Side-chain replacements in a minibinder against a HIT domain-containing protein

The target was a HIT domain-containing protein from the Microgenomates group.

Target sequence: MDNCIFCRIVAGRSPSYKVYEDDNFLGILDIYPRVKGHSLVFPKKHYRWVYDVPNFGKYWEAVLKLTKAMRKAMSPSFVTYVTHGLQVPHAHIHVLPRTEGDTSFVPEAKSFPKEEMTEIAEKIYKEVIA

Starting binder sequence: RSEAELEELFRKFFDKEIKKLEKAVAKGDKIAKRALRLALKNKEKMLKEFAKAAKNPIDAHGGDFSEEEIEDVFVYMFNNELDWLLLEEENQ

Predicted starting complex, target first:
């Protein structure tokens, strides 16, 4: 859909830091992340909610593949998932690599330098395709 | 574009999104009412932090984005942050 940012990213019309891709799903870094490495996994086709996505199990398998790549690339203490989207109307799963001592339910967002964002995305993607 | 230039542009986009929320509130949308309040409360923080966050991907793409493409980035960050703020409020 032309007015959906995730659809535009899939079409190559908007910038992104890619961390995962298969035939049906795309994973990117969130540009205003809650934690370093905070990623989004979403279907390439437009669905409103996560549970509207056909092959729901395969969606979570894609999320798991990204999670394993993150664990190798970043060695987080644990990884959490959030599925919300009252205001962003394209199905997406937030993937949040957490550091030790970070027990916040909703971590505070912050920006990271371009070099850190590029490095993290490259490290994660390298582990996905390895 | 500098962060200051992006912040000024984002202020214009913010006002457009506020008008959309106001229309939804007028139609009785209770979630839009909460989102509007949270957006207004966090306006200056959002504008400053969004300009900083958006500069990196715009620069990485060669800086050759139309105002419409820059608006898409803003609209994503605005609505995504509101989703997080709505979730945080429900946990308090």
């Amino acid at each position: 859909m032309d007015n959906c940012i995730f659809c535009r990213i899939v079409a190559g019309r908007s910038p992104s830091y890619k961390v995962y891709e298969d035939d049906n799903f795309l994973g990117i870094l969130d540009i205003y992340p809650r934690v370093k490495g905070h990623s989004l996994v979403f279907p390439k086709k437009h669905y409103r909610w996560v549970y509207d996505v056909p092959n729901f199990g395969k969606y979570w398998e894609a999320v798991l593949k990204l999670t394993k790549a993150m664990r190798k690339a970043m060695s987080p203490s644990f990884v959490t998932y959030v599925t919300h989207g009252l205001q962003v109307p394209h199905a997406h799963i937030h993937v949040l690599p957490r550091t030790e001592g970070d027990t916040s339910f909703v971590p505070e967002a912050k920006s990271f330098p371009k070099e850190e964002m590029t490095e993290i995305a490259e490290k994660i993607y390298k582990e996905v395709i390895a | 574009r500098s962060e200051a230039e992006l912040e000024e542009l984002f202020r214009k986009f913010f006002d457009k999104e506020i008008k959309k929320l106001e229309k939804a509130v007028a139609k009785g949308d209770k979630i839009a009412k909460r989102a509007l309040r949270l957006a207004l409360k966090n306006k200056e923080k959002m504008l400053k932090e969004f300009a900083k966050a958006a500069k990196n991907p715009i620069d990485a793409h060669g800086g050759d984005f139309s105002e419409e493409e820059i608006e898409d980035v803003f609209v994503y960050m605005f609505n995504n942050e509101l989703d997080w703020l709505l979730l945080e409020e429900e946990n308090q």

All structures and binding outcomes here were computed from models of the complex, not measured.

In trial 1, Ala35Leu, Asn79Gln and Trp84Phe in the binder had a neutral influence on predicted binding. Leu35 and Gln79 both lay against target Gln87. Phe84 kept the tryptophan's neighbors, target Arg34, His38, Val82, His94 and Val106, suggesting that a smaller aromatic ring could serve here. The starting design remained the parent sequence, the best so far and the basis for the next trial.

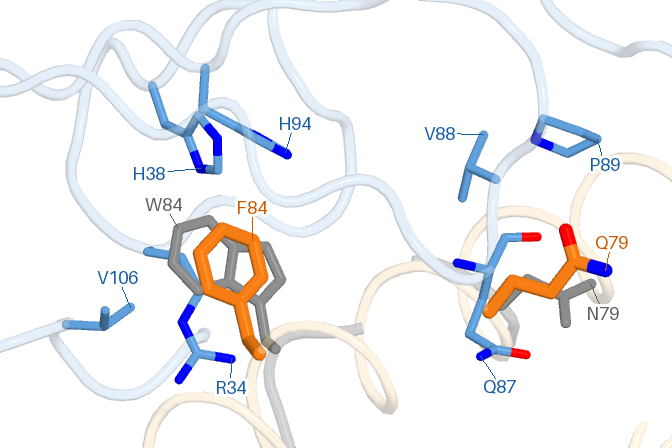
Trp84Phe and Asn79Gln near target Arg34, Gln87 and Val106, with old side chains gray, new ones orange and target residues blue. Each close-up shows one of several predicted models, with close polar atoms joined by dashes; only those that persist from model to model count as bonds in the text.

The Glu49Lys and Leu87Val variant of trial 2 was predicted to bind about as well as the parent sequence. Lys49 stayed against target Tyr32 and added a salt bridge to target Glu108, while the shorter Val87 traded target Val106 for His84. Binder Asn80 lost its hydrogen bond to target Asp30, so gains and losses may have canceled. Neither replacement was kept.

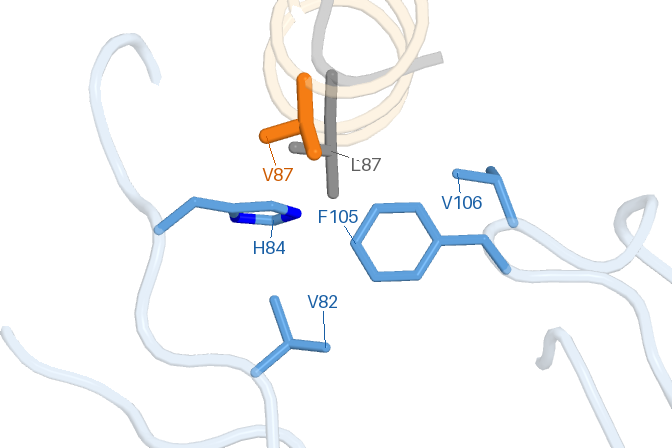
Leu87Val beside target His84, Phe105 and Val106.

After Tyr76Asn and Glu81Tyr in trial 3, the modeled binder held on about as tightly as the parent sequence, which stayed in place. Binder Tyr76 had touched target Ile5, Phe6 and Val88 and hydrogen-bonded to Asp30; asparagine reached only Ile5. Tyr81 gave up a salt bridge to target Arg34 and met target Tyr32. Binder Glu88 paired with Arg34 instead, perhaps compensating.

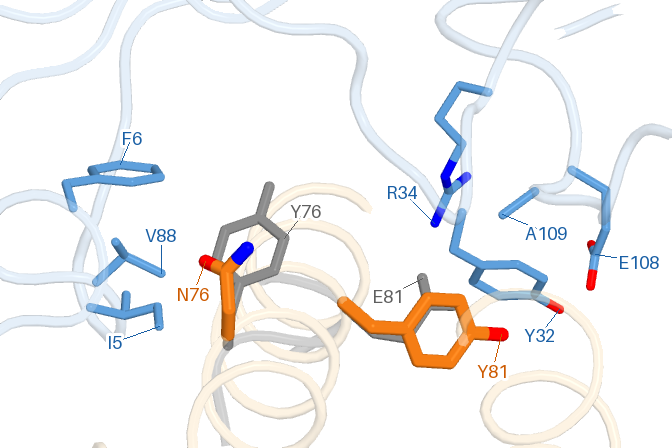
Tyr76Asn and Glu81Tyr with target Ile5, Phe6, Tyr32 and Arg34.

In trial 4, Glu69Gln and Tyr76Asn rendered the binder neither more nor less potent in predicted binding, and were set aside. Asn76 again reached only target Ile5. The new hydrogen bond from Gln69 to the backbone of target Arg13, and the returning salt bridge from binder Glu88 to target Arg34, may have offset the missing ring.

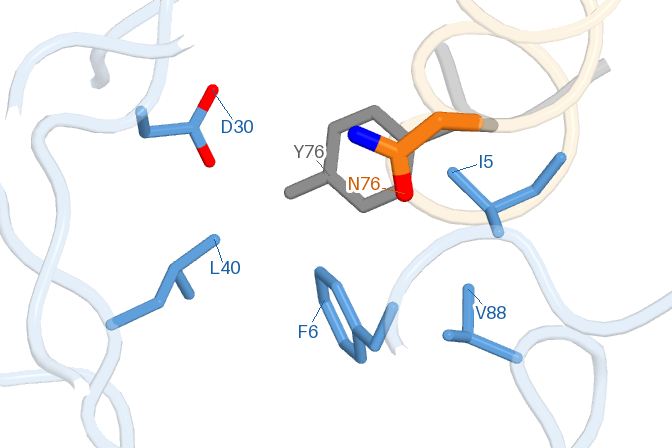
Tyr76Asn facing target Ile5, Phe6, Asp30 and Val88.

Trial 5 altered the binder by Phe50Leu and Glu88Gly. Its predicted grip stayed about as it was, and the parent sequence stood. Leucine preserved the nonpolar contact with target Tyr32, whereas glycine all but lost touch with target Val106. Neither original side chain appeared essential.

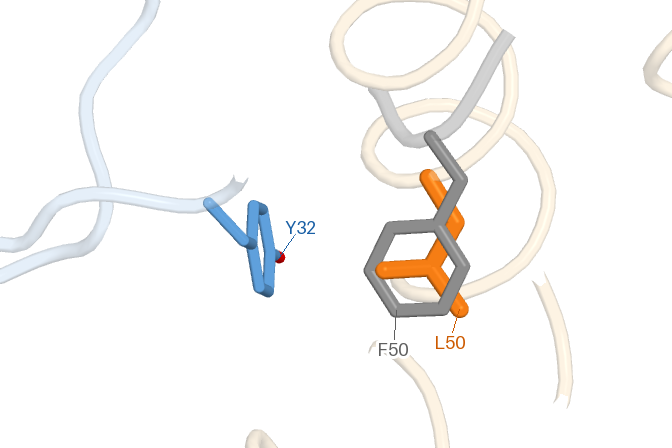
Phe50Leu next to target Tyr32.

In trial 6, Tyr76His and Glu88Val made little difference to computed binding and were not retained. The smaller histidine ring still met target Ile5 and Phe6 but lost Asp30 and Val88. The binder's new valine kept the glutamate's contact with target Val106. The contacts did not explain why the losses cost so little.

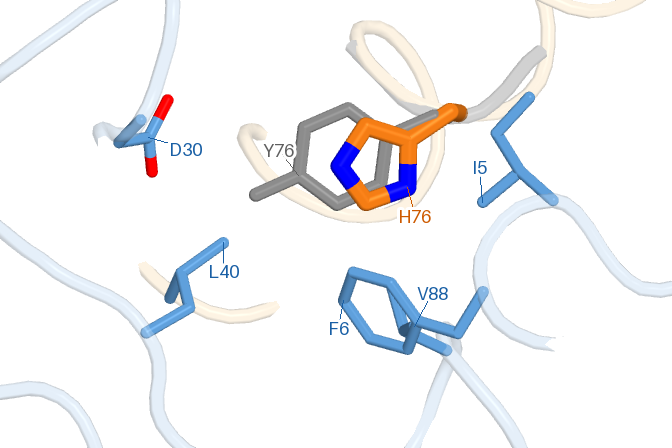
Tyr76His among target Ile5, Phe6, Asp30 and Val88.

The variant in trial 7 carried Asp72Pro, Asp83Lys and Leu87Ala, and was predicted to bind far worse. It was discarded, and its placement on the target was too uncertain to read new contacts. In the parent sequence, Asp72 formed a salt bridge with target Arg8, Leu87 touched target Phe105 and Val106, and Asp83 hydrogen-bonded to the backbone of target Leu86, Gln87 and Val88. Backbone NH groups suit a carboxylate much better than a lysine, and proline can disrupt a helix, so several causes were plausible.

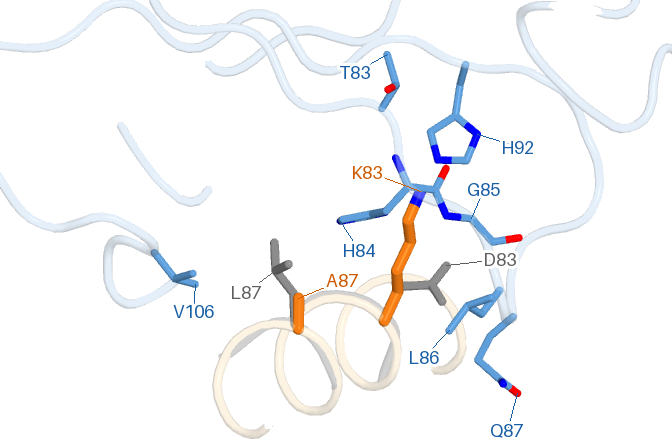
Asp83Lys and Leu87Ala, laid onto the earlier design's pose, near target Leu86, Gln87 and Val106.

With Val73Ala, Tyr76Gly and Asn80Tyr in trial 8, the binder was expected to hold on more loosely than the parent sequence, which was retained. No reliable binding arrangement emerged. The replacements removed both side chains that had hydrogen-bonded to target Asp30, Tyr76 and Asn80, and put flexible glycine into the binder's third helix. Either effect might have contributed.

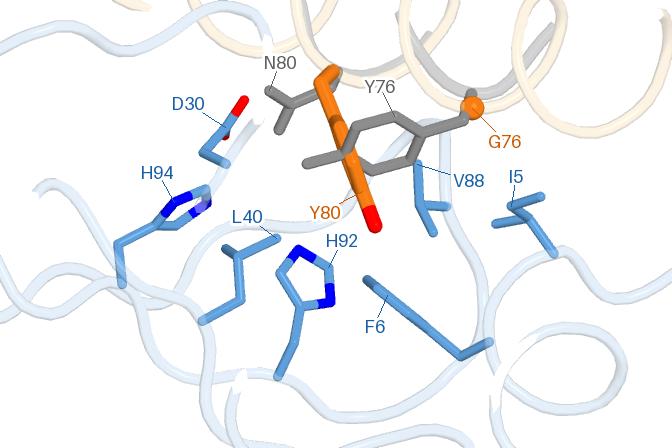
Asn80Tyr and Tyr76Gly near target Ile5, Phe6, Asp30 and His94.

In trial 9, Asn56Glu, Leu82His and Asp83Val rendered the binder less potent in predicted binding, and were dropped. Again the model could not place it with confidence. Binder Asn56 had hydrogen-bonded to the backbone of target Phe112, while Leu82 had only grazed target Gln87. A valine side chain cannot accept the hydrogen bonds that Asp83 did, a likely but unisolated cause.

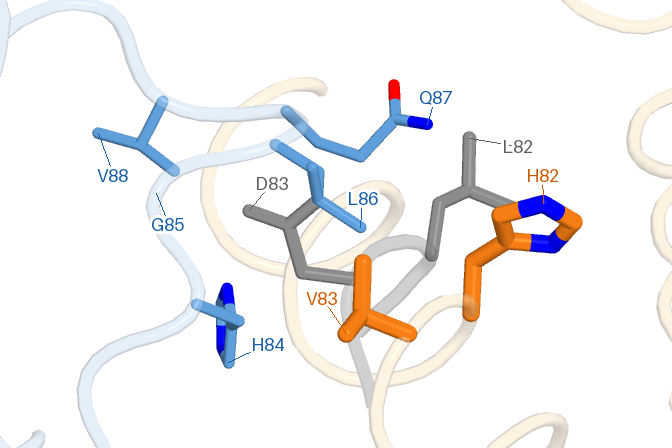
Asp83Val and Leu82His beside the target loop from His84 to Val88.

Trial 10 introduced His61Phe and Glu81Gln. The binder's predicted grip was thereby tightened, and this variant became the parent sequence. At the end of the second helix, His61 had touched only target Pro15, whereas phenylalanine spread across Pro15, Ser16 and Tyr17, where proline and tyrosine rings suit a nonpolar partner. Gln81 exchanged the salt bridge to target Arg34 for a hydrogen bond and also met target Tyr32. Either replacement could have supplied the gain.

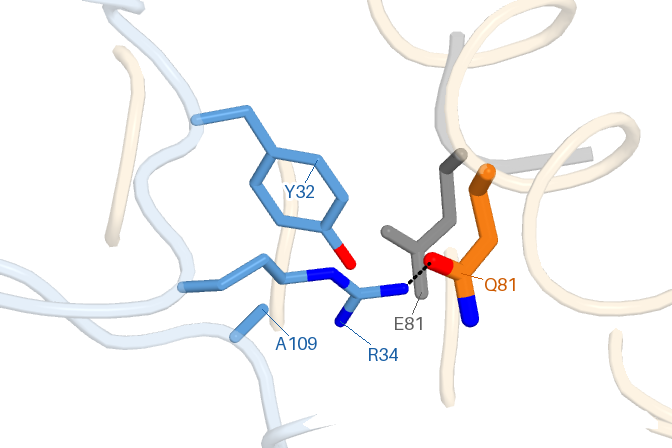
Glu81Gln with target Tyr32, Arg34 and Ala109.

In trial 11, Val73Ala and Tyr76Asn disfavored predicted binding and were not carried forward. Ala73 lost the valine's contact with target Ile5, and Asn76 gave up target Phe6, Asp30, Ile31 and Val88. Since Asn76 had been tolerated in trials 3 and 4, the cost may have come from Ala73, from shrinking both neighbors together, or from the changed parent sequence.

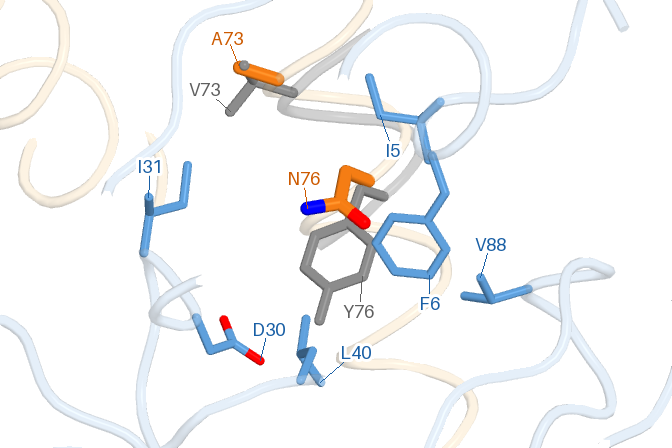
Tyr76Asn and Val73Ala facing target Ile5, Phe6, Asp30 and Ile31.

Trial 12 tested Tyr76Trp with Asn91Phe, a variant predicted to bind worse than the parent sequence, which stood. Tryptophan kept the tyrosine's neighbors and reached target Leu40 too, but lost the hydroxyl's hydrogen bond to target Asp30. Phe91 touched target Phe105, as asparagine had. Binder Asn80 regained a hydrogen bond to Asp30, so the contacts offered no clear explanation.

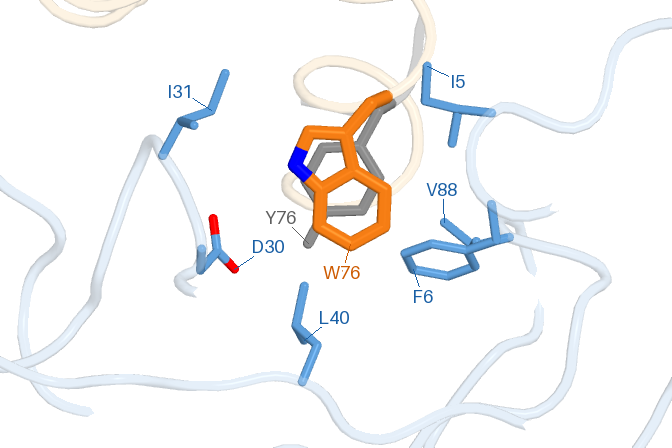
Tyr76Trp among target Ile5, Phe6, Asp30 and Leu40.

After Ala53Val and Asn80Ser in trial 13, the modeled binder held on more tightly than the parent sequence, and replaced it. Val53 offered a larger nonpolar group to target Tyr32, which alanine had already touched. Asn80 had by now only skimmed the target, whereas the smaller serine settled against Tyr32. Binder Gln81 also gained a hydrogen bond to that tyrosine, so a better fit around its ring may have been responsible.

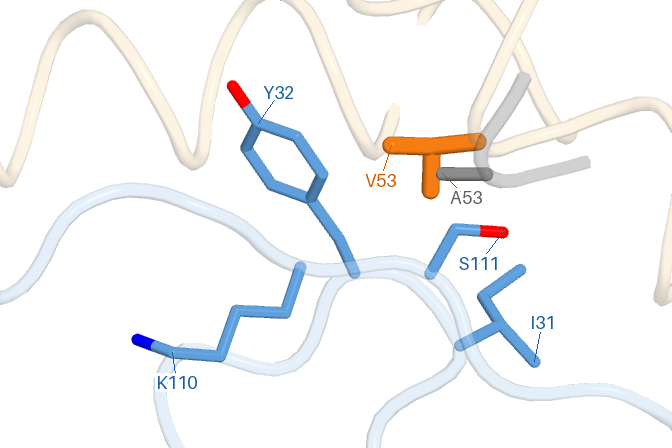
Ala53Val near target Ile31, Tyr32 and Ser111.

In trial 14, Asp83Phe and Leu86Phe rendered the binder far less potent in predicted binding, and were rejected. Phe83 touched target Val82, His84 and Gln87, but the aspartate's hydrogen bonds to the loop were gone. Binder Leu86 had rested on target Leu86 and Gln87, while Phe86 found no stable partner. Nonpolar bulk apparently could not substitute for the original fit to this loop.

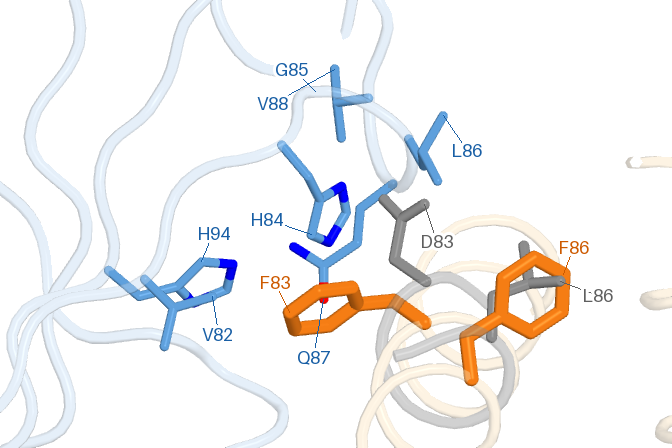
Asp83Phe and Leu86Phe near target Val82, His84, Leu86 and Gln87.

Trial 15 changed the binder by Val53Ala, Pro57Phe and Val73Ile. Its computed grip tightened, making this the new parent sequence. Binder Pro57 had touched only target Ile31; phenylalanine also covered Pro15 and Tyr17, the patch already used by binder Phe61. Ala53 and Ile73 made only glancing contact, so the added ring was the likeliest contributor, though it was never tested alone.

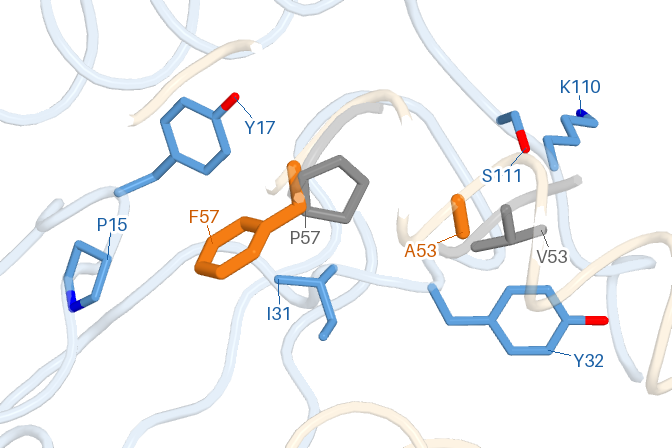
Val53Ala and Pro57Phe with target Pro15, Tyr17, Ile31 and Tyr32.

In trial 16, Phe50Asn and Asp83Glu strongly disfavored predicted binding and were not adopted. Polar Asn50 largely withdrew from target Tyr32, which leucine had still covered in trial 5. Glu83 kept the hydrogen bonds to the backbone of target Leu86, Gln87 and Val88, but the bond from its own backbone to target His84 disappeared. The longer side chain may have shifted the helix, although the loss at position 50 could have mattered as much.

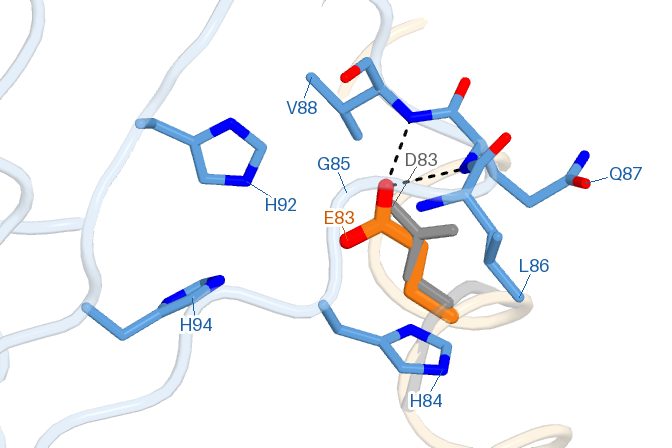
Asp83Glu beside target His84, Leu86, Gln87 and Val88.

The Ala35Pro and Trp84His variant of trial 17 was predicted to bind worse, leaving the parent sequence unchanged. The new histidine kept target Arg34 and Val106 but lost Val82 and His94, which phenylalanine had reached in trial 1. Pro35 touched target Gln87 but may have distorted the second helix, as binder Ile31 lost contact with target Leu86.

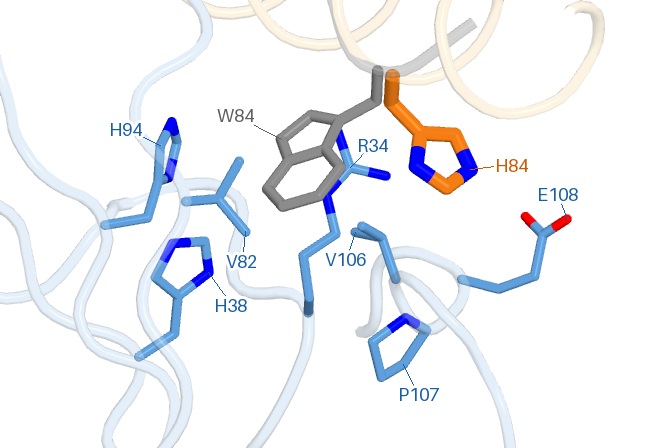
Trp84His near target Arg34, Val82, His94 and Val106.

The best design overall came from trial 15. It carried Pro57Phe, His61Phe, Val73Ile, Asn80Ser and Glu81Gln, with position 53 back to alanine. It was predicted to bind far better than the starting design, with a confidently modeled interface.

Final binder sequence: RSEAELEELFRKFFDKEIKKLEKAVAKGDKIAKRALRLALKNKEKMLKEFAKAAKNFIDAFGGDFSEEEIEDIFVYMFNSQLDWLLLEEENQ

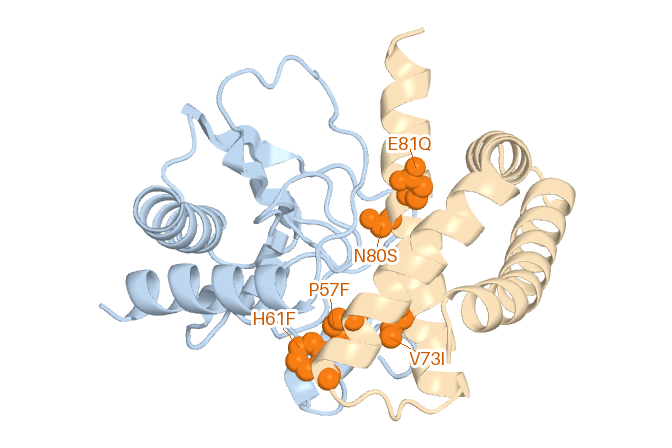
The whole final complex, with the target pale blue, the binder pale orange and side chains that differ from the start as orange spheres.

Since replacements were always tested in groups, the preferences of single positions remained inferences. The predictions favored aspartate at binder position 83, against the target loop from His84 to Val88; every variant that replaced it fared worse, even the one with glutamate. They favored phenylalanines at binder positions 57 and 61 over target Pro15 and Tyr17, and a sizable hydrophobic ring at 84 reaching target Val82 and His94. Around target Tyr32 and Arg34, they favored a nonpolar side chain at binder position 50, small serine at 80 and hydrogen-bonding glutamine at 81.

The best model also kept binder Asp72 paired with target Arg8, and binder Tyr76 spanning the nonpolar patch at target Ile5 and Phe6 while bonding to Asp30, although smaller residues at 76 were sometimes tolerated. The predictions argued against shrinking positions 73 and 76 together, putting proline or glycine into the middle of the binder's helices, and adding bulk at the expense of hydrogen bonds to the target's backbone.